The nanobody covers a surface where the target's helices meet its strands and loops, mixing exposed hydrophobic side chains with acidic ones. The target is a DUF4258 domain-containing protein from Methanococcoides.

Target sequence: MNIKEFQELLSSIEIYDLIFTDHFKMRVEGRELKQFADIDQLHAILTTEVPKGIVNQEDNKFKIIYGINDKYDAILICAVRSESPVRISLITCIKQEANRRVK

Starting nanobody: QVQLQESGGGLVQAGGSLRLSCAASGRTDSINAMGWFRQAPGKEREFVAAINARGTYTKYVDSVKGRFTISRDNSKNTVYLEMNSLKPEDTAVYYCGASGGILYFASSLDGDYYWGQGTQVTVSS

Modelled complex:
């Protein structure tokens, strides 16, 4: 799917559409990204916030760039595993300096 | 470069109302969360209210909940603060702030904000 289709999918996702593992949670807690370690907050971010950008890395794998402040971004990497039913795997989230943002 | 211009401040009697506006110009595509802060004489700047880019999520300091309403018109790049039931304790310079960050991160406000020059609100008893 393309970026526009992915954005539309995100606007209507439910918490049960997300594959949110203890492994993902532990990784993001260790990176000062605690908002992404709470499934309810992560869902709210995905459905309500405007990212700085979205990059399609390969078929159905997406990098979502959220601004933290002028110095840092949060980079959420996810994969669409299925569209019917919707299944989105949360792979990782990293804190990255804003001047290293990938297009 | 983001420029922020506040307006709507003034002198009002306790129990009165004011509406503050803040228009953004320049690199407005870099703006995400917007908000209002205030500073009374001899005090540190404190958070009042913030709103996310879509206008769907807001935060308020407890002392203004139920009295103040933040809103935003993205077609005008403008954020508003409707202030009702004003108290002498609300007397301060009110600053508009803008951040490139999403509201869920920006509520602690340690990041780089673009700030306006401020507008004086004075509430007489």
């Amino acid at each position: 799917m393309n970026i526009k289709e992915f954005q539309e999918l995100l606007s209507s996702i439910e918490i049960y559409d997300l594959i949110f593992t203890d492994h993902f949670k532990m990784r993001v807690e260790g990176r000062e990204l605690k908002q992404f370690a709470d499934i309810d907050q992560l869902h709210a971010i995905l459905t309500t916030e405007v990212p700085k950008g979205i990059v399609n890395q390969e078929d159905n794998k997406f990098k979502i760039i959220y601004g933290i402040n002028d110095k840092y971004d949060a980079i959420l990497i996810c994969a669409v595993r299925s569209e019917s039913p919707v299944r989105i795997s949360l792979i990782t989230c990293i804190k990255q300096e804003a001047n290293r943002r990938v297009k | 470069q983001v420029q922020l211009q506040e307006s709507g401040g003034g002198l009002v009697q306790a129990g009165g109302s004011l509406r503050l506006s803040c228009a953004a110009s320049g690199r407005t595509d870099s703006i995400n969360a917007m908000g209002w802060f205030r500073q009374a004489p001899g005090k540190e700047r404190e958070f009042v209210a913030a709103i996310n880019a879509r206008g769907t999520y807001t935060k308020y300091v407890d002392s203004v909940k139920g009295r103040f309403t933040i809103s935003r018109d993205n077609s005008k790049n403008t954020v508003y603060l409707e202030m009702n039931s004003l108290k002498p304790e609300d007397t301060a310079v009110y600053y508009c702030g803008a951040s490139g960050g999403i509201l869920y991160f920006a509520s602690s406000l340690d990041g780089d904000y673009y700030w306006g020059q401020g507008t004086q609100v004075t509430v007489s008893s």

Numbering runs sequentially along each chain, with no antibody scheme. Mutated residues are the nanobody's, and their partners are the target's. All structures are computed, and each mutation's effect is inferred from those predictions rather than measured. The starting nanobody is the first running best.

## Design 1

Phe105→Ser replaces a CDR3 ring that rests against the target's Leu33, Gln35, Phe36, Ile68 and Ala74. The predicted effect is strongly negative. No reliable pose emerges, probably because small, polar serine leaves this largely hydrophobic patch uncovered.

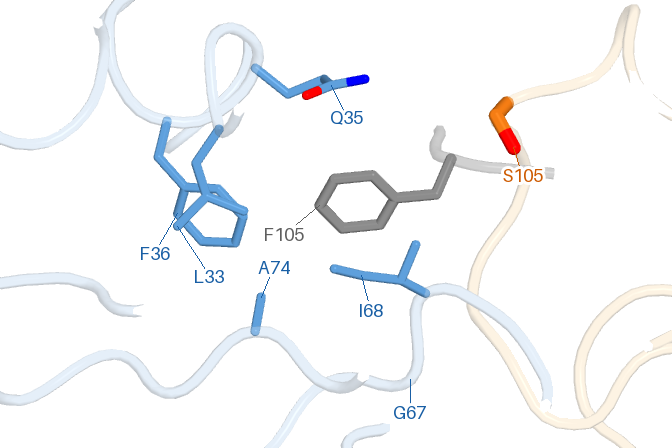
Phe105→Ser on the earlier pose near Phe36 and Ile68, with the old side chain gray, the new one orange and target residues blue. In every panel, a dashed line is a polar contact in that particular model; only those that persist from model to model count as bonds in the text.

## Design 2

Three CDR3 mutations come together: Gly100→Ser, Phe105→Leu and Tyr114→Arg. Gly100 grazes the target's Lys52, Gly67 and Asp70, Phe105 covers the hydrophobic patch, and Tyr114 brushes Asp70. The design is predicted to bind much more tightly, and becomes the running best.

Ser100 hydrogen-bonds to Asp70 and Arg114 forms a salt bridge with it, while the nanobody's Asp112 no longer crowds that like charge. Leu105 keeps Gln35, Phe36 and Ile68, and the nanobody's Tyr104 gains a backbone hydrogen bond to Glu49. Better partners for Asp70 may explain the gain, but no mutation is isolated.

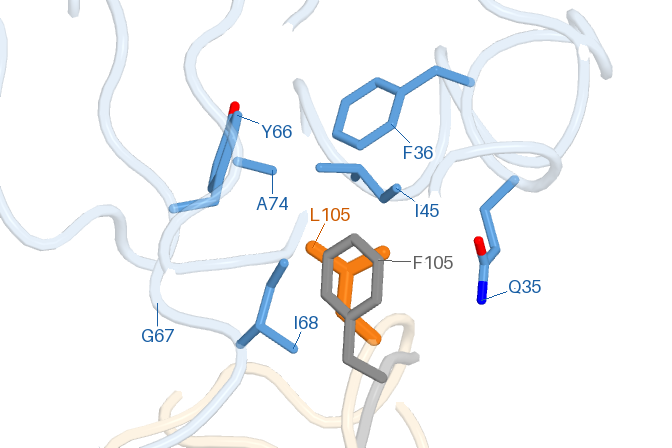
Phe105→Leu beside Gln35, Phe36 and Ile68.

## Design 3

Gly101→Ser adds a side chain where CDR3 skims the target's Gly67, Ile68 and Asn69. This is predicted to weaken binding sharply, and the complex cannot be placed with confidence. The loop may lack room here, or need a backbone shape that glycine adopts most easily.

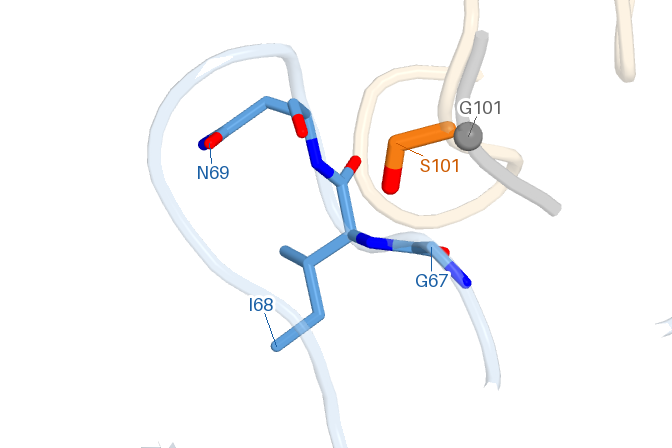
Gly101→Ser on the earlier pose, beside Gly67, Ile68 and Asn69.

## Design 4

Tyr104→Met changes a CDR3 residue that lies against the target's Ala44, Ile45 and Glu49, its backbone bonded to Glu49. The predicted effect is positive, and the mutation is kept.

Met104 retains those contacts and adds a backbone hydrogen bond to Gln35, while neighboring Leu105 reaches the target's Ile45. An aliphatic chain may settle against this helix more easily than a rigid ring.

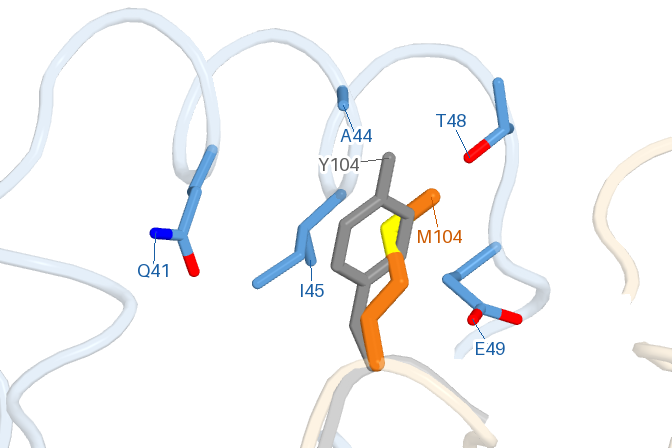
Tyr104→Met beside Ala44, Ile45 and Glu49.

## Design 5

Tyr57→Met in CDR2 and Ser108→Asp in CDR3 alter residues with no lasting target contact. The pair is predicted to strengthen binding, and both join the running best.

Met57 only grazes the target's Ala44, Thr48 and Glu49, and Asp108 makes no steady contact. Elsewhere, Ser100 bonds to the backbone of Asp70, and Asp112 bonds to Asn69. Met104 trades packing on Glu49 for Gln41, and Leu105 leaves Ile45. The benefit seems indirect and cannot be assigned to either mutation.

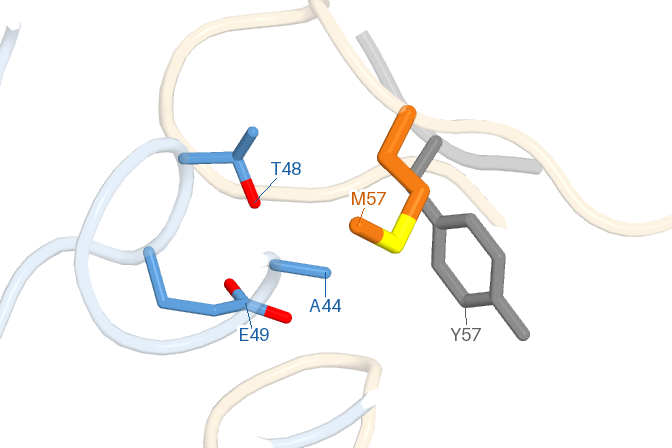
Tyr57→Met near Ala44, Thr48 and Glu49.

## Design 6

This design combines Arg27→Tyr, Arg54→His and Met104→Ile. Arg27 in CDR1 brushes the target's Val102 and Lys103. Arg54 in CDR2 bonds to the Thr47 backbone and leans on Thr48 and Val50, while Met104 lies along Gln41, Ala44 and Ile45. The result is predicted to bind more weakly and is set aside.

Tyr27 has no steady partner, and His54 keeps only Val50. Ile104 packs on Gln35, Ala44, Ile45 and Glu49 but loses the backbone bond to Gln35. Either lost hydrogen bond could contribute.

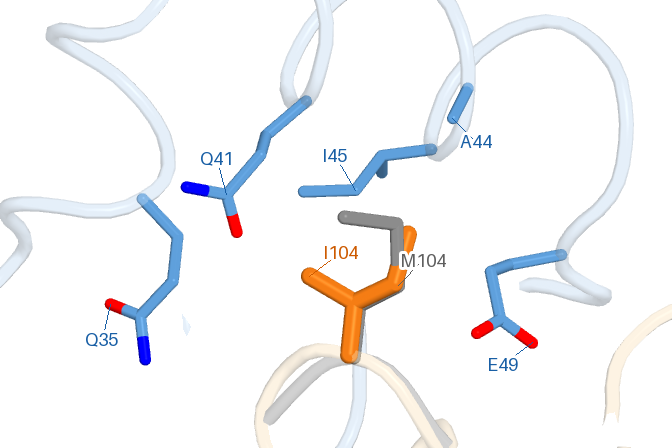
Met104→Ile among Gln35, Ala44, Ile45 and Glu49.

## Design 7

Met104→Leu alone revisits the residue covering the target's Gln41, Ala44 and Ile45. Predicted binding is essentially unchanged, so methionine stays. Leucine keeps both backbone bonds and the packing on Ala44 and Ile45, suggesting that the lost Gln41 contact matters little.

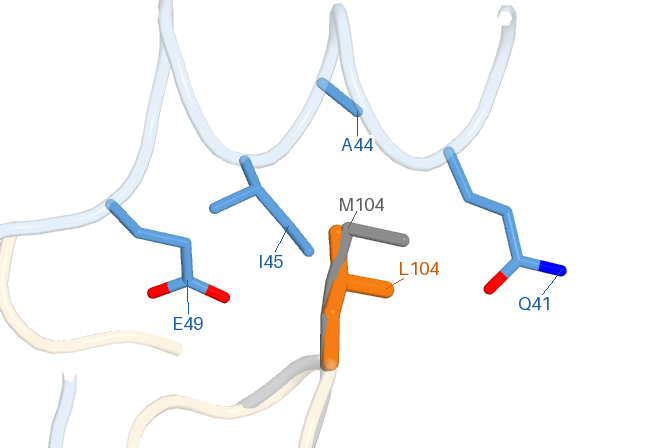
Met104→Leu near Gln41, Ala44 and Ile45.

## Design 8

Leu105→Tyr puts a hydroxyl-bearing ring where leucine meets the target's Gln35, Phe36 and Ile68. The design is predicted to bind far more weakly.

Tyr105 keeps these partners and even hydrogen-bonds to Gln35. However, Met104 shifts against Gln35, losing its backbone bond there and its packing on Ala44, and Ser100 loses its bond to the Asp70 backbone. Accommodating tyrosine seems to disturb the rest of the loop.

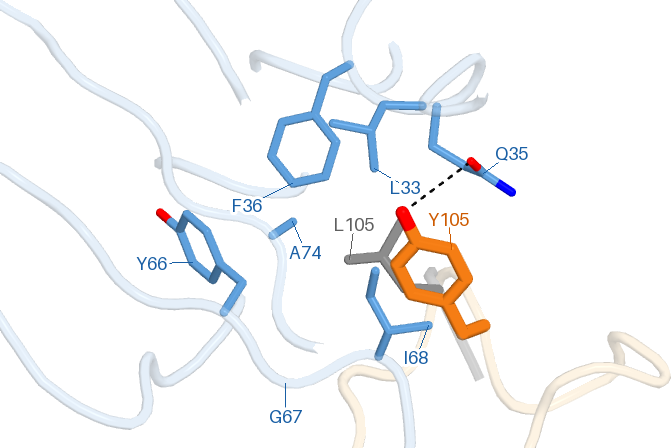
Leu105→Tyr beside Gln35, Phe36 and Ile68.

## Design 9

Ile102→Lys changes a CDR3 residue that nestles against the target's Ile45, Glu49 and Tyr66 and pairs backbone to backbone with Gly67. The predicted effect is strongly negative, with no dependable pose. Despite the nearby glutamate, this site probably needs nonpolar bulk and tolerates a buried charge poorly.

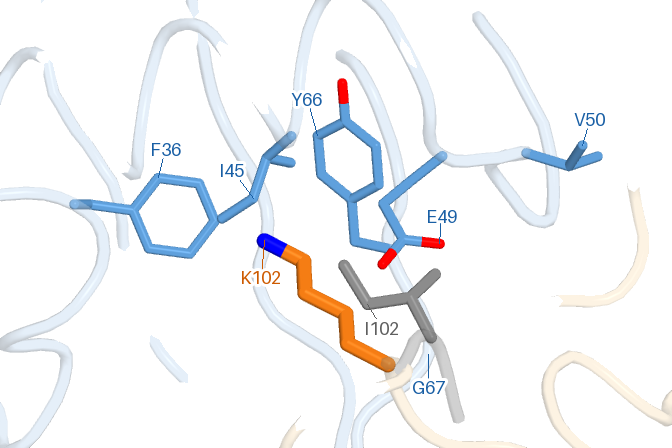
Ile102→Lys on the earlier pose, near Ile45, Glu49 and Tyr66.

## Design 10

Arg27→Gly and Asn32→Asp both alter CDR1, where Arg27 grazes the target's Val102 and Lys103 and Asn32 bonds to the Val50 backbone. Together they are predicted to weaken binding greatly, leaving the pose uncertain. Aspartate lacks asparagine's hydrogen-bond donor and brings negative charge near the target's Glu49, though the glycine may also contribute.

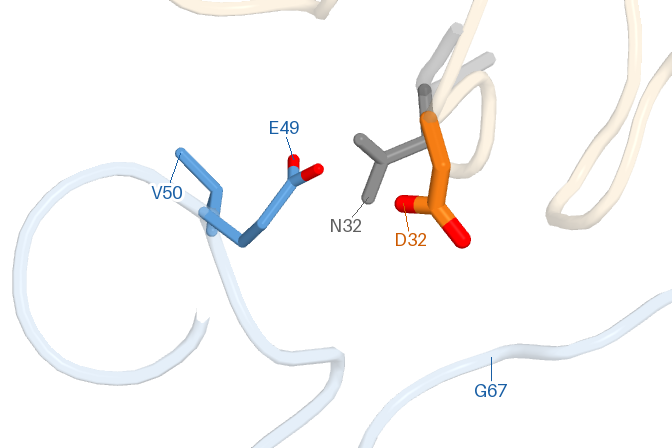
Asn32→Asp on the earlier pose, near Glu49 and Val50.

## Design 11

Arg27→Lys accompanies Ser99→Phe and Leu105→Asn in CDR3. Arg27 lightly touches the target's C-terminus, Ser99 brushes Ile68, and Leu105 sits on Gln35, Phe36 and Ile68. Much weaker binding is predicted, without a trustworthy pose. Polar Asn105 is a plausible cause, echoing serine there, but bulky Phe99 could also crowd the loop.

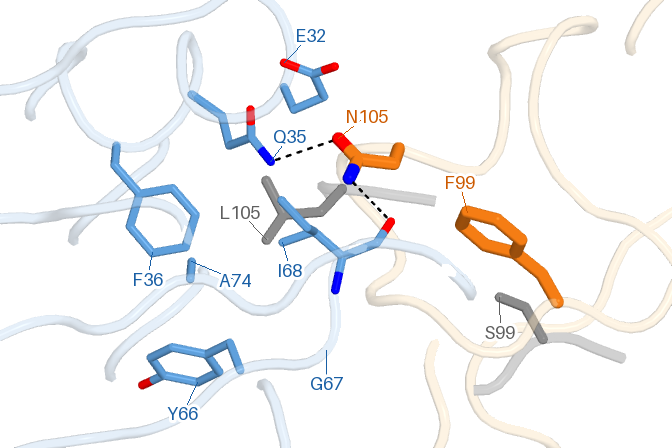
Leu105→Asn and Ser99→Phe with Gln35, Phe36 and Ile68.

## Design 12

Gly101→Ala adds just a methyl group beside the target's Gly67, Ile68 and Asn69, which glycine barely reaches. The predicted effect is strongly negative, and no convincing pose forms. Since alanine and serine fare alike, the difficulty is probably having any side chain here.

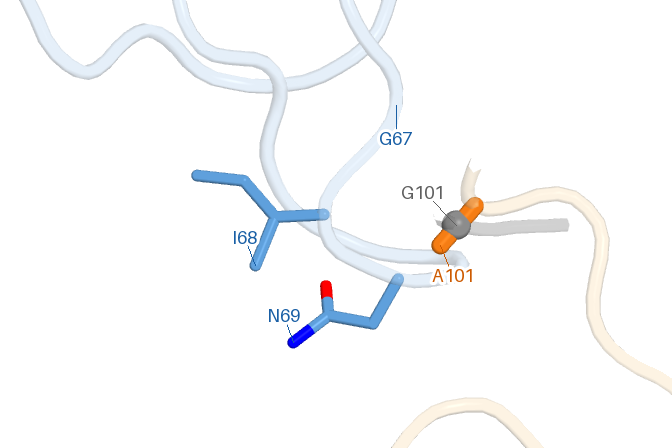
Gly101→Ala on the earlier pose, beside Gly67, Ile68 and Asn69.

## Design 13

Arg54→Glu, Ile102→Lys and Leu103→His arrive together. Arg54 holds the target's Thr47, Thr48 and Val50, Ile102 meets Ile45, Glu49 and Tyr66, and Leu103 bonds through its backbone to Glu49. The design is predicted to bind far more weakly and has no reliable pose. Lys102 alone has a similar outcome, so little can be learned about the other two.

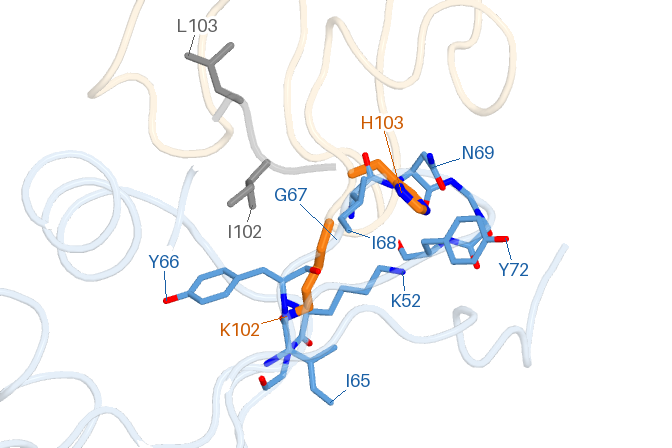
Ile102→Lys and Leu103→His on the earlier pose, with Tyr66, Gly67 and Ile68.

## Design 14

Arg54→Pro and Thr56→Pro in CDR2 join Ser100→Asn. Arg54 bonds to the target's Thr47 backbone, Thr56 grazes Thr48, and Ser100 bonds to Asp70 and the backbone of Asn69 and Asp70. These mutations are predicted to weaken binding substantially.

The pose shifts. Pro54 barely reaches Thr48 and Val50, Pro56 has no steady contact, and Asn100 keeps only the side-chain bond to Asp70. The nanobody's Asn32 and Ala53 release Val50, and its Asn52 releases Thr48. Two prolines may distort CDR2, though their share is not isolated.

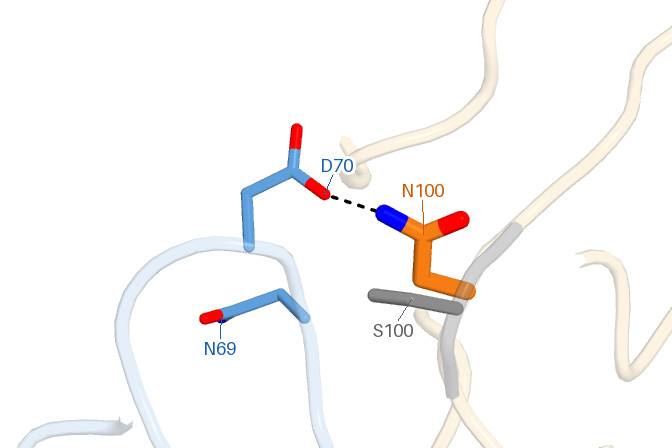
Ser100→Asn beside Asn69 and Asp70.

## Design 15

Leu105→Trp is paired with Asp112→Gly. Leu105 contacts the target's Gln35, Phe36 and Ile68, while Asp112 touches and hydrogen-bonds to Asn69. The predicted effect is strongly negative.

Trp105 additionally reaches Ala74, but Gly112 loses the Asn69 bond. Met104 and Ser100 give up the same contacts as with Tyr105, hinting that an oversized ring displaces the loop, although either mutation could be responsible.

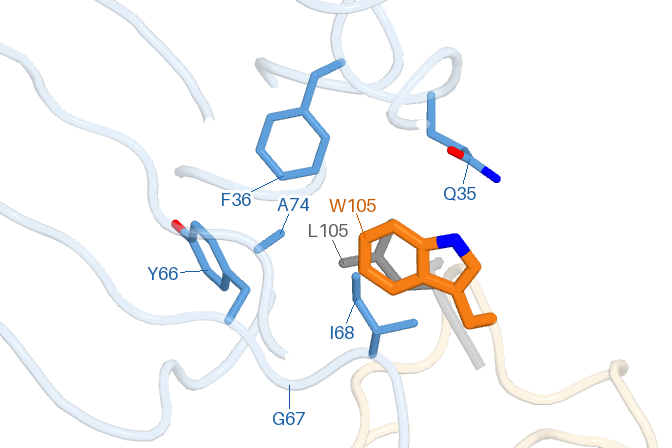
Leu105→Trp near Phe36, Ile68 and Ala74.

## Design 16

Leu105→His brings a polar ring to leucine's place against the target's Gln35, Phe36 and Ile68. It is predicted to bind much more weakly.

His105 keeps Ile68 but exchanges Gln35 and Phe36 for Glu32. Met104 loses Ala44 and its bond to Gln35, and Asp112 loses its bond to Asn69. Histidine is probably too polar for this patch.

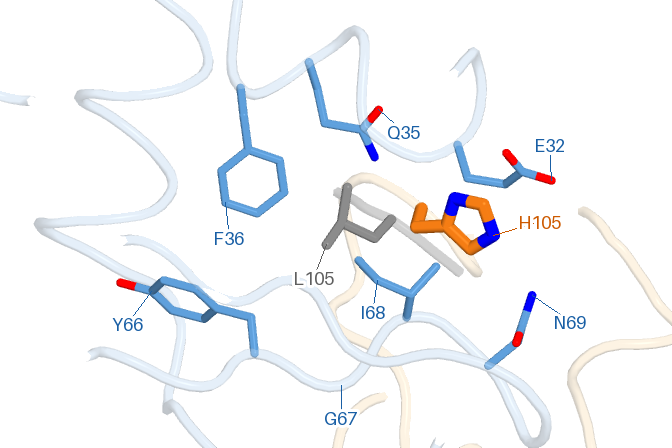
Leu105→His near Glu32, Phe36 and Ile68.

## Design 17

Leu103→Lys changes a CDR3 residue whose only steady contact is a backbone bond to the target's Glu49. The mutation is predicted to weaken binding severely, and no clear pose remains. The contacts do not explain this, since lysine could make the same bond; leucine may help shape the loop.

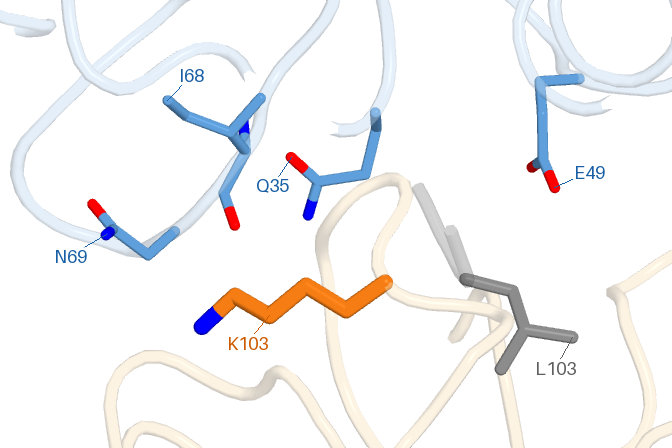
Leu103→Lys on the earlier pose, near Gln35, Glu49 and Ile68.

## Design 18

Ile102→Val removes one carbon from the side chain touching the target's Ile45, Glu49 and Tyr66. The predicted effect is negative. Valine keeps Glu49 and the backbone pairing with Gly67 but loses Ile45 and Tyr66, so it appears too short to fill the site.

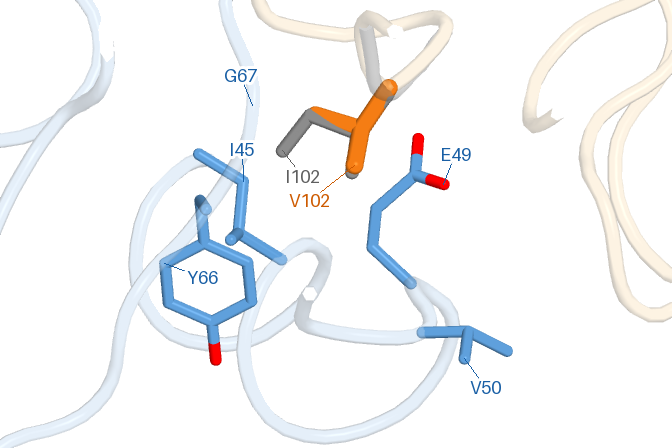
Ile102→Val among Ile45, Glu49 and Tyr66.

## What this target wants

The best overall is Design 5, predicted to bind much more tightly than the start, with a confidently modelled interface. It carries Tyr57→Met, Gly100→Ser, Tyr104→Met, Phe105→Leu, Ser108→Asp and Tyr114→Arg.

Final nanobody: QVQLQESGGGLVQAGGSLRLSCAASGRTDSINAMGWFRQAPGKEREFVAAINARGTMTKYVDSVKGRFTISRDNSKNTVYLEMNSLKPEDTAVYYCGASSGILMLASDLDGDYRWGQGTQVTVSS

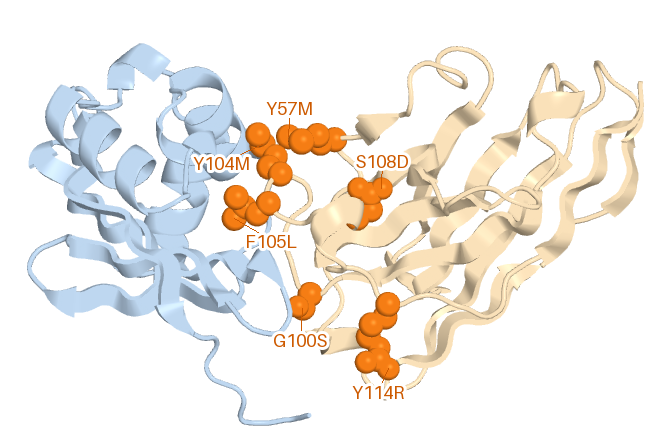
The final complex, with the target pale blue, the nanobody pale orange and the changed side chains as orange spheres.

The predictions favor a CDR3 with glycine at 101, followed by hydrophobic side chains of the right size. Ile102 fills the space by the target's Ile45 and Tyr66, Leu103 is best retained, methionine or leucine at 104 covers Ala44 and Ile45, and Leu105 meets Phe36 and Ile68.

Polar residues secure the edges. The nanobody's Ser100 and Asp112 bond to the target's Asn69–Asp70 loop, while its Asn32, Asn52 and Arg54 bond to the backbone at Val50, Thr48 and Thr47. Support for these comes only from contacts and combined mutations, and the Arg114 salt bridge is not among the final steady contacts.

The predictions disfavor even a small side chain at 101, lysine at 102 or 103, a shorter residue at 102, and polar groups at 105, where a new hydrogen bond does not make up for contacts lost along the loop.